Changing a two-helix minibinder against RteC

The target, the bacterial protein RteC or one domain of it: MKQYLFTGRGKNALKKLFIQKVQATITAEMELLNLKIQYPSQFQNRISSLPPSPLYLTDNTNLVEIMELISGLFLSQRVVTHAGTKSPLTEIGRAFEHLFNIKLGDVHKKHESVIKRKPSKATEFLDTLRKAIAEESKKKGYL

The starting binder, 65 residues long: NEEEFKRQLRRYRRFVESLKEFVIRSYRELIEDIGDDEEYEEVERLFEDIMRRINSLLREIERYL

Predicted structure:
């Protein structure tokens, strides 16, 4: 009993486990590569494959304000994919999640919530942005 | 298609999560039998390396889910 413990009988089994882990990790890495080969468009066109953005929102920022931007961009029809087709709402949402390192959750539900607001509230943040630009323009003498 | 892509990616995630669990269990069993400080440090280094690689795989695929 004592001789088996100190002679490393358990060590050999445990070393086999580590060899299996190395092999399994390599297999997992190879399977991800195979998925990238199988789905090249999905891996290449995903905004989530980009390096993390250096930008963050202040603690005072409500996510509904960001949804006003996303909803406006979606409804403008000015945002297109690399193929030139109109971007889905979710792709615009994913881009903003990446840009500011935030989680929006169900973007469709939040978009619906934005457009259901009273007209004076639905564009409240957009109006704030418009005023900020106008005030800067006036301050610098262009108006 | 997008649904098939996400289904395959979720299957892959489950596989990697199972691998992570297996690695952790195997590590815990291994360190209980080690009495040599040099071997303990080697095993800990290998475990940390494997865990970094596994977590890197999980982070990578979460970018697409």
């Amino acid at each position: 009993m004592k001789q088996y413990l100190f002679t490393g009988r358990g060590k050999n089994a445990l070393k086999k486990l580590f060899i299996q882990k190395v092999q399994a990790t390599i297999t997992a890495e190879m399977e991800l590569l195979n998925l990238k080969i199988q789905y090249p468009s999905q891996f290449q066109n995903r905004i989530s494959s980009l390096p993390p953005s250096p930008l963050y929102l202040t603690d005072n920022t409500n996510l509904v304000e960001i949804m006003e931007l996303i909803s406006g961009l979606f409804l403008s029809q000015r945002v297109v994919t690399h193929a030139g087709t109109k971007s889905p709402l979710t792709e615009i949402g994913r881009a903003f999640e990446h840009l500011f390192n935030i989680k929006l959750g169900d973007v469709h539900k939040k978009h619906e919530s934005v457009i259901k607001r009273k007209p004076s509230k639905a564009t409240e943040f957009l109006d704030t942005l418009r005023k900020a630009i106008a005030e800067e323009s006036k301050k610098k003498g262009y108006l | 298609n997008e649904e098939e892509f996400k289904r395959q990616l979720r299957r892959y995630r489950r596989f990697v999560e199972s691998l992570k669990e297996f690695v952790i269990r195997s590590y815990r069993e291994l360190i209980e039998d080690i009495g040599d400080d040099e071997e303990y440090e080697e095993v800990e280094r290998l475990f940390e390396d494997i865990m970094r690689r596994i977590n890197s795989l999980l982070r990578e695929i979460e970018r697409y889910l």

The site is a largely helical stretch of the target, from Lys11 to Phe43. It offers nonpolar side chains such as Leu14, Phe18, Val22, Ala28 and Leu32, charged ones such as Lys21, Glu29 and Lys36, and Tyr39 in a loop. Both binder helices lie against it.

All structures and binding effects here are model predictions, and experiments might show something different. Each mutant changes the baseline, the best binder up to that point.

1. Do Tyr12→Thr and Ser26→Glu together make a weaker binder? Prediction: yes, far weaker. In the first helix, Tyr12 hydrogen-bonds to the backbone of target Ala28 and rests against Ala28, Glu31, Leu32 and Leu35, while Ser26 only grazes target Leu17 and Lys21. The mutant cannot be placed reliably. Threonine probably lacks tyrosine's reach, though either change could be responsible.

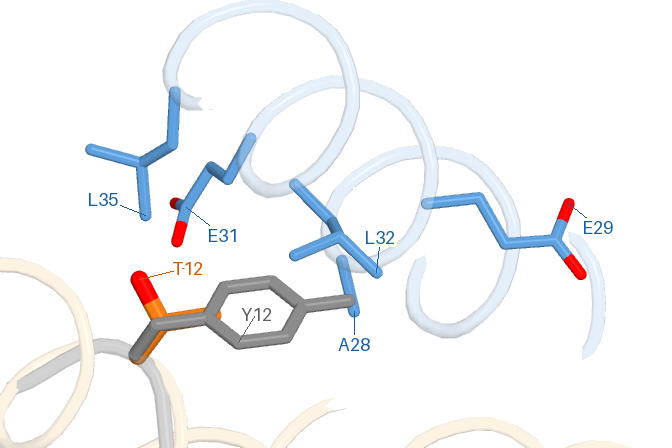
Tyr12→Thr near target Ala28, Glu31, Leu32 and Leu35, with the old side chain gray, the new one orange and the target's residues blue. Dashes in these pictures mark polar contacts in a single prediction; the text follows the consensus of the predictions, so the two can differ.

2. How does Phe5→Tyr stack up against the baseline? Prediction: far behind it. Early in the first helix, Phe5 nestles among target Tyr39, Gln42 and Phe43. Adding just a hydroxyl leaves the binding mode uncertain, suggesting little room for a polar tip on this ring.

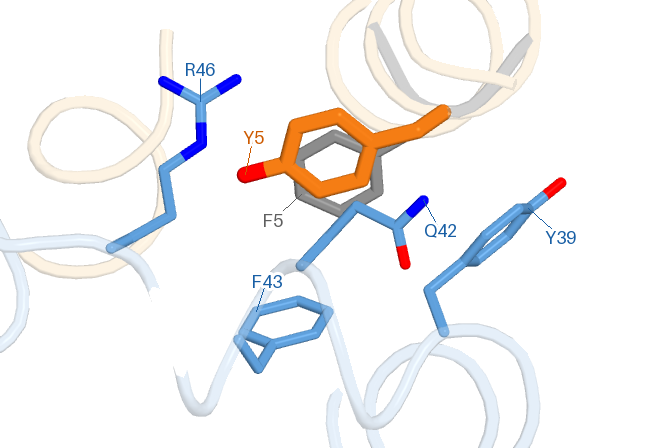
Phe5→Tyr with target Tyr39, Gln42, Phe43 and Arg46.

3. Is the effect of Leu19→Tyr on affinity positive, negative or null? Prediction: strongly negative. Leu19, midway along the first helix, lies against target Ala24 and Thr25. No dependable complex emerges with tyrosine, which may be too long to fit over these small residues.

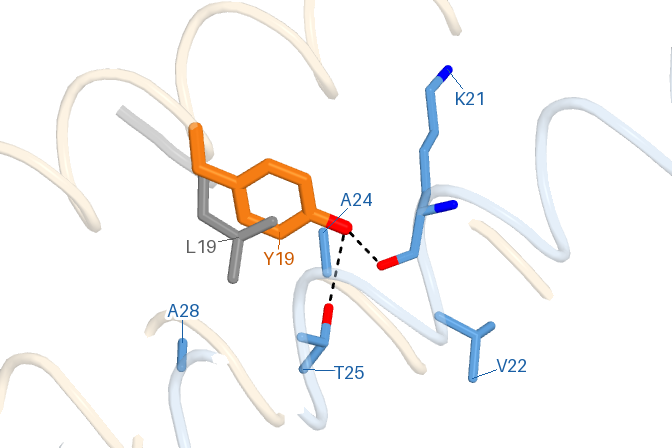
Leu19→Tyr near target Lys21, Ala24 and Thr25.

4. How does the Leu57→Arg mutant bind compared with the baseline? Prediction: much more weakly. From the second helix, Leu57 covers target Ala28, Glu29 and Leu32. Arginine might in principle pair with that glutamate, but the mutant finds no convincing position. Pushing a long, charged side chain into a mostly nonpolar contact is the likely cost.

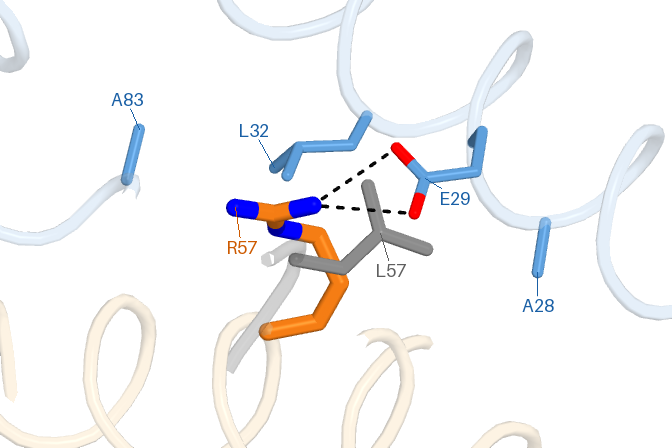
Leu57→Arg with target Ala28, Glu29 and Leu32.

5. If we make Leu30→Val and Glu60→Leu, do we lose affinity? Prediction: yes, it falls sharply. Leu30 in the first helix meets target Leu14 and Phe18; Glu60 in the second touches target Leu32 and forms a salt bridge with Lys36. The mutant's placement is unclear. Valine's shorter reach, leucine's lack of charge or both could explain the loss.

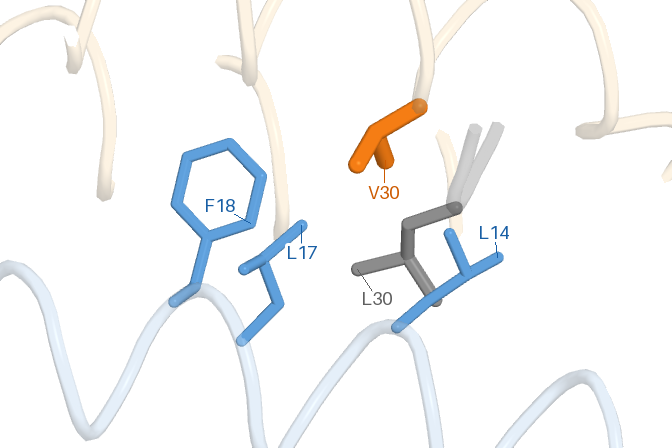
Leu30→Val beside target Leu14, Leu17 and Phe18.

6. Does Ile50→Ala weaken binding? Prediction: no, it strengthens it. This second-helix position touches target Val22 before and after, and an unfavorable approach between binder Lys6 and target Arg46, both positive, disappears. Perhaps the smaller side chain lets the helix settle more comfortably. Ala50 joins the baseline.

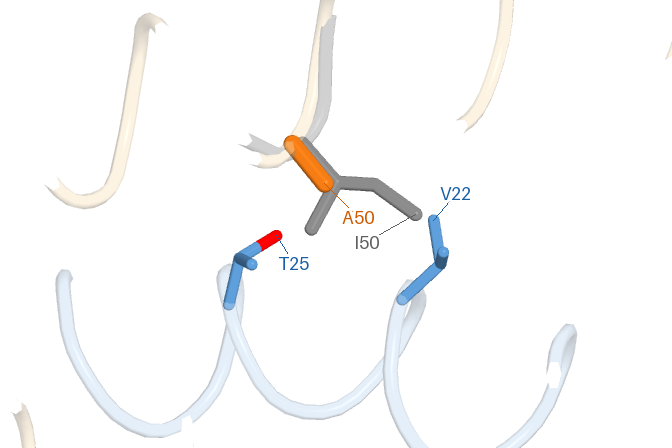
Ile50→Ala near target Val22 and Thr25.

7. Where does the mutant with Gln8→Tyr and Glu29→Phe stand against the baseline? Prediction: a long way behind. In the first helix, Gln8 leans on target Tyr39, and Glu29 just brushes target Leu14. With both rings added, no trustworthy arrangement appears. Crowding is plausible, but neither change can be singled out.

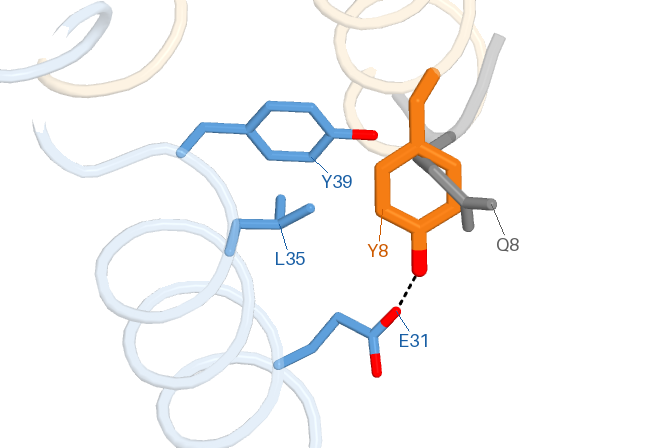
Gln8→Tyr with target Glu31, Leu35 and Tyr39.

8. Is Gln8→Lys positive, negative or null for affinity? Prediction: about null. Lysine keeps glutamine's contact with target Tyr39 and adds a hydrogen bond to it, as does binder Glu4. A flexible polar side chain seems to fit here, but the added bonds bring no clear gain, and Gln8 stays.

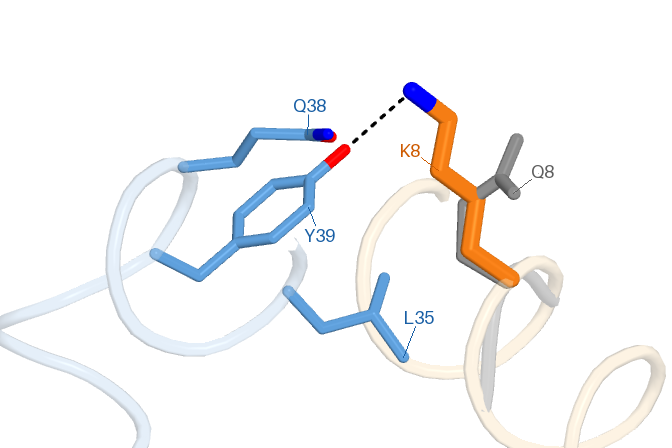
Gln8→Lys near target Leu35, Gln38 and Tyr39.

9. How tightly does the Asn1→Ser mutant bind? Prediction: about as tightly as the baseline. At the binder's tip, either residue only skims target Gln42. Binder Arg63 gains a hydrogen bond to the backbone of target Ser48 and a contact with Ser49, without evident benefit. Asn1 stays.

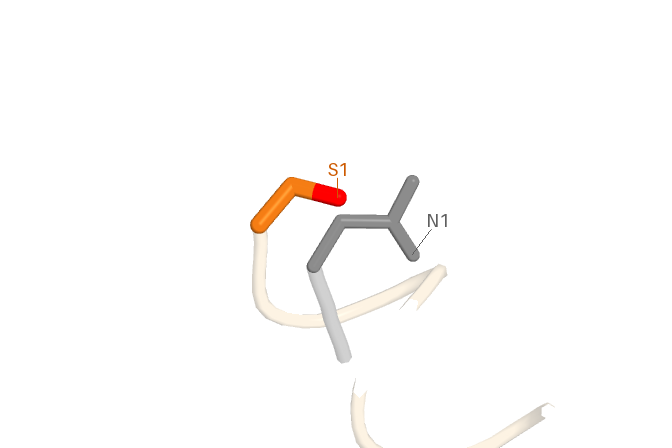
Asn1→Ser, with no target residue close enough to be drawn.

10. Does Phe22→Glu cost us affinity? Prediction: no, we gain it. In the first helix, Phe22 lies along target Lys21. Glutamate preserves that contact and adds a salt bridge, probably suiting the lysine's positive charge better than the ring does. Glu22 is carried forward.

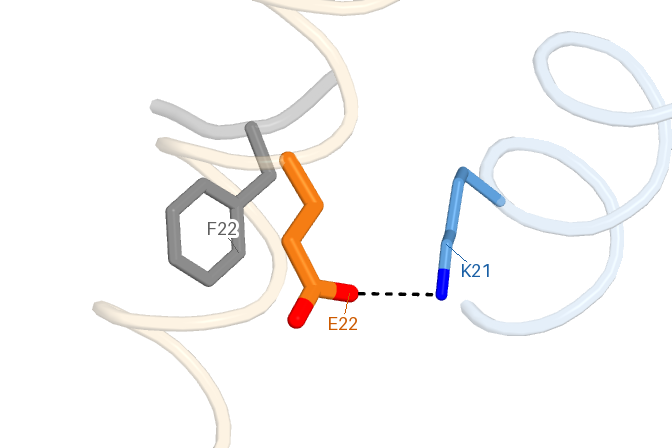
Phe22→Glu beside target Lys21.

11. Is the Val23→Gly mutant a weaker binder? Prediction: yes, by a wide margin. Val23 also rests against target Lys21, and without it the binder has no well-defined placement. Glycine offers no side chain and tends to loosen helices, so both the contact and the first helix may suffer.

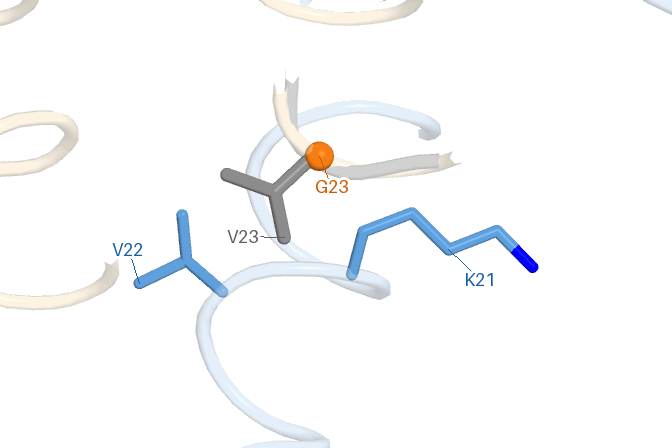
Val23→Gly near target Lys21 and Val22.

12. How do Tyr12→Glu and Leu30→Phe together measure up to the baseline? Prediction: far below it. The baseline has Tyr12 over the target's Ala28 patch and Leu30 against target Leu14, Lys15 and Phe18; the mutant's contacts cannot be read with confidence. Glutamate could repel target Glu31, and phenylalanine could be too bulky, but their effects are inseparable here.

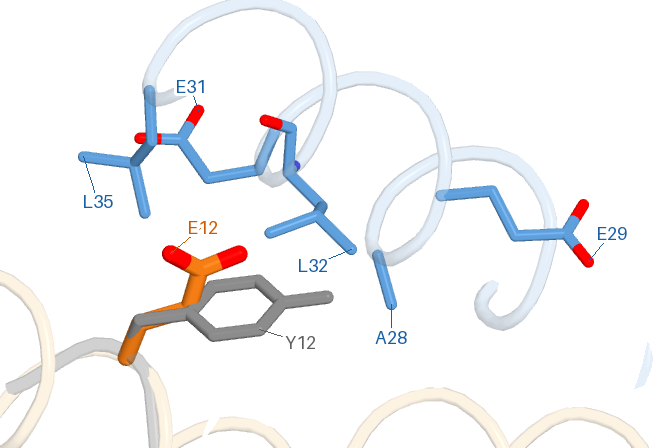
Tyr12→Glu with target Ala28, Glu29, Glu31, Leu32 and Leu35.

13. Is the combined effect of Tyr12→His and Tyr64→Asn positive, negative or null? Prediction: heavily negative. The binder sits differently. His12 touches and hydrogen-bonds to target Glu29 instead of covering the Ala28 patch, and position 64, ending the second helix, trades target Phe43 for Ile37. These smaller polar residues seem unable to hold the original arrangement, though each one's share is unknown.

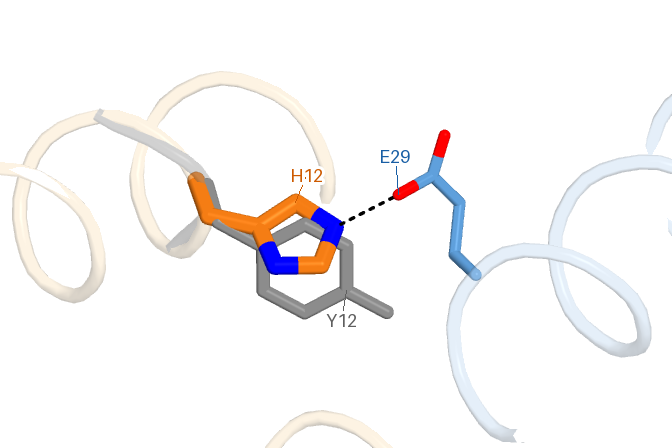
Tyr12→His beside target Glu29.

14. How does binding with Leu9→Met compare with the baseline? Prediction: it is much the same. Leu9, in the first helix, makes only glancing contact with target Leu35 and Phe43. Flexible methionine reaches Phe43 more fully, but one nonpolar residue seems as good as the other. Leu9 stays.

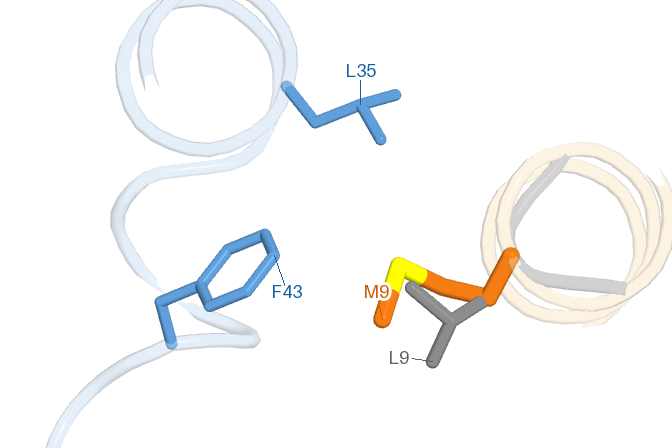
Leu9→Met near target Leu35 and Phe43.

15. Do we give up affinity with Leu19→His and Ile61→Ala? Prediction: no, it rises. Leu19 contacts target Lys21 and Ala24 in this baseline; histidine contacts Ala24 and Thr25 and hydrogen-bonds to Thr25. In the second helix, Ala61 loses isoleucine's faint touch on target Leu32. Binder Ser26 also gains a hydrogen bond to the backbone of target Phe18, and binder Glu60 settles against target Lys36. Histidine, shorter than tyrosine, may suit the threonine, but the credit belongs to the pair. Both are kept.

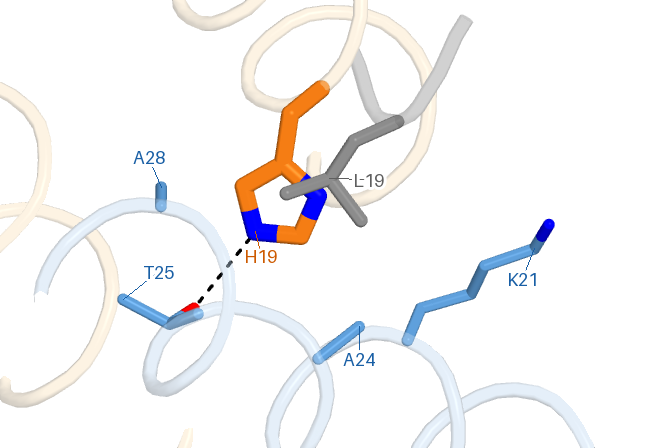
Leu19→His with target Lys21, Ala24 and Thr25.

16. Do Glu4→Asn and His19→Asp make a weaker binder? Prediction: yes, weaker. Position 4 stays at the fringe of target Tyr39. Asp19 retains the Ala24 contact and the Thr25 hydrogen bond but covers Thr25 less well. Binder Ser26 loses its backbone bond, while binder Val23 and Ile54 gain contacts with target Val22 and Thr25, respectively. Histidine's ring may matter beyond its hydrogen bond, though Asn4 could contribute to the drop.

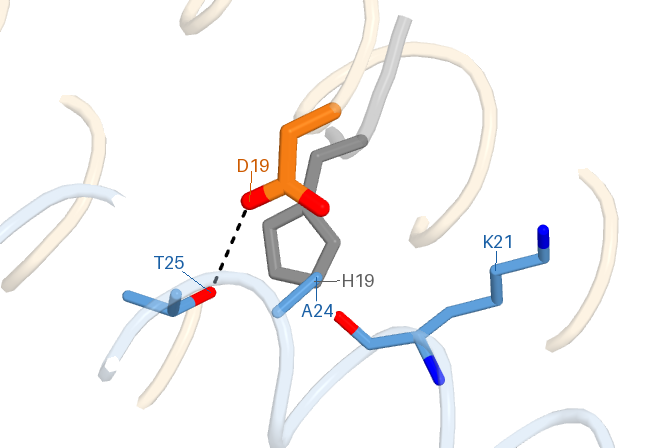
His19→Asp near target Lys21, Ala24 and Thr25.

17. How does Asp33→Glu fare against the baseline? Prediction: roughly level. Late in the first helix, either acid touches target Lys11, and in the mutant binder Glu39 also rests against that lysine. With the charge unchanged, extra length appears to matter little. Asp33 stays.

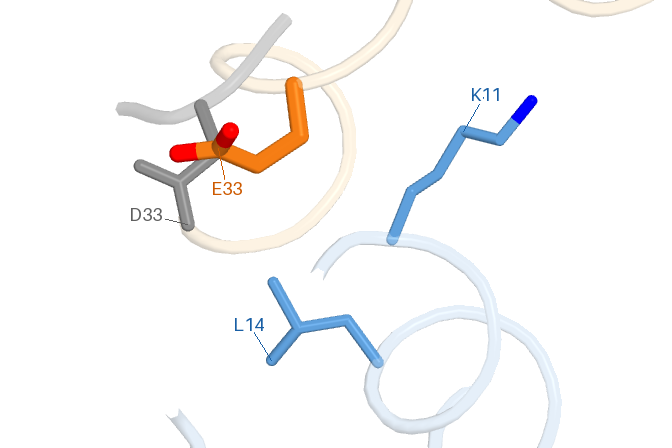
Asp33→Glu beside target Lys11 and Leu14.

18. Is the effect of Phe15→Glu positive, negative or null? Prediction: essentially null. Phe15 reaches from the first helix to target Ala28, whereas glutamate makes no lasting target contact. The ring apparently contributes little, but with nothing gained, Phe15 stays.

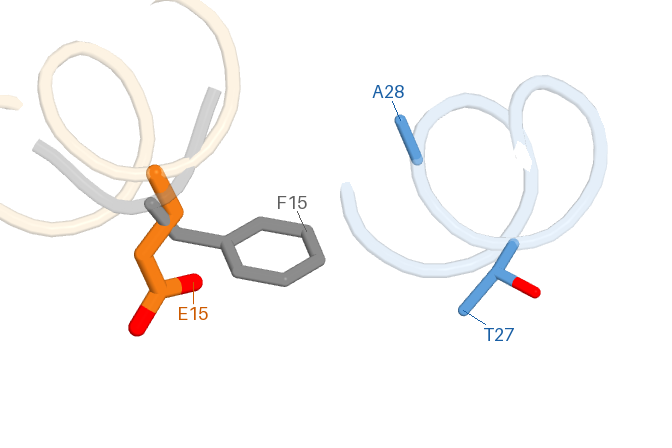
Phe15→Glu near target Thr27 and Ala28.

19. How does the Tyr27→Phe mutant bind relative to the baseline? Prediction: about equally well. Both rings at this first-helix position sit against target Phe18, suggesting that the hydroxyl is dispensable. Tyr27 stays.

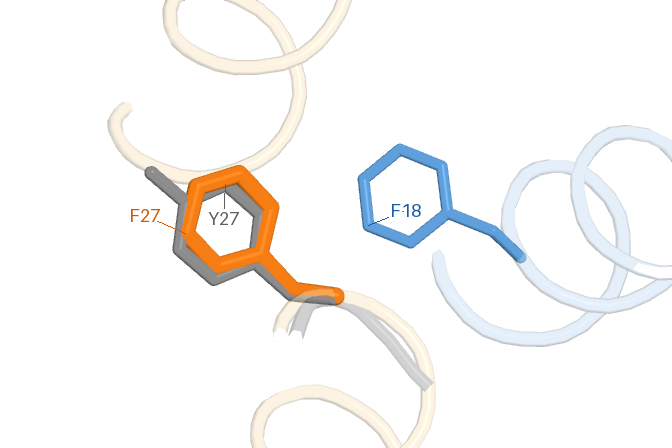
Tyr27→Phe beside target Phe18.

The best design carries Ile50→Ala, Phe22→Glu, Leu19→His and Ile61→Ala. It is predicted to bind far better than the start, with a confidently modelled interface.

Its sequence: NEEEFKRQLRRYRRFVESHKEEVIRSYRELIEDIGDDEEYEEVERLFEDAMRRINSLLREAERYL

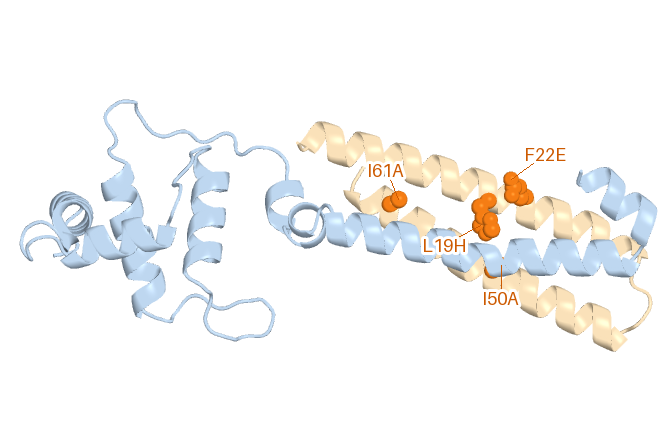
The whole final complex, with the target pale blue, the binder pale orange and the side chains that differ from the start as orange spheres.

What does RteC want from a binder? The predictions favor nonpolar contacts along the site: binder Phe5 against target Tyr39 and Phe43, Val23 along target Lys21, and Leu57 over target Ala28 and Leu32. They also support keeping Tyr12 on the Ala28 patch and Leu30 by target Leu14 and Phe18, although those positions are only ever changed in pairs. Binder Tyr27, Val43, Leu46 and Phe47 complete the modelled cluster around target Phe18.

The predictions further favor a small residue at binder position 50, facing target Val22, and an acid at 22, facing target Lys21. Histidine at 19, hydrogen-bonded to target Thr25, is favored in combination with Ala61. Other modelled salt bridges, not tested in isolation, join binder Glu39 and Glu42 to target Lys15, binder Arg53 to target Glu29, and binder Glu60 to target Lys36.

Binder positions 1, 9, 15, 27 and 33 tolerate the changes tried, and position 8 accepts lysine. The clearest things to avoid, by these predictions, are tyrosine at 5 or 19, glycine at 23 and arginine at 57.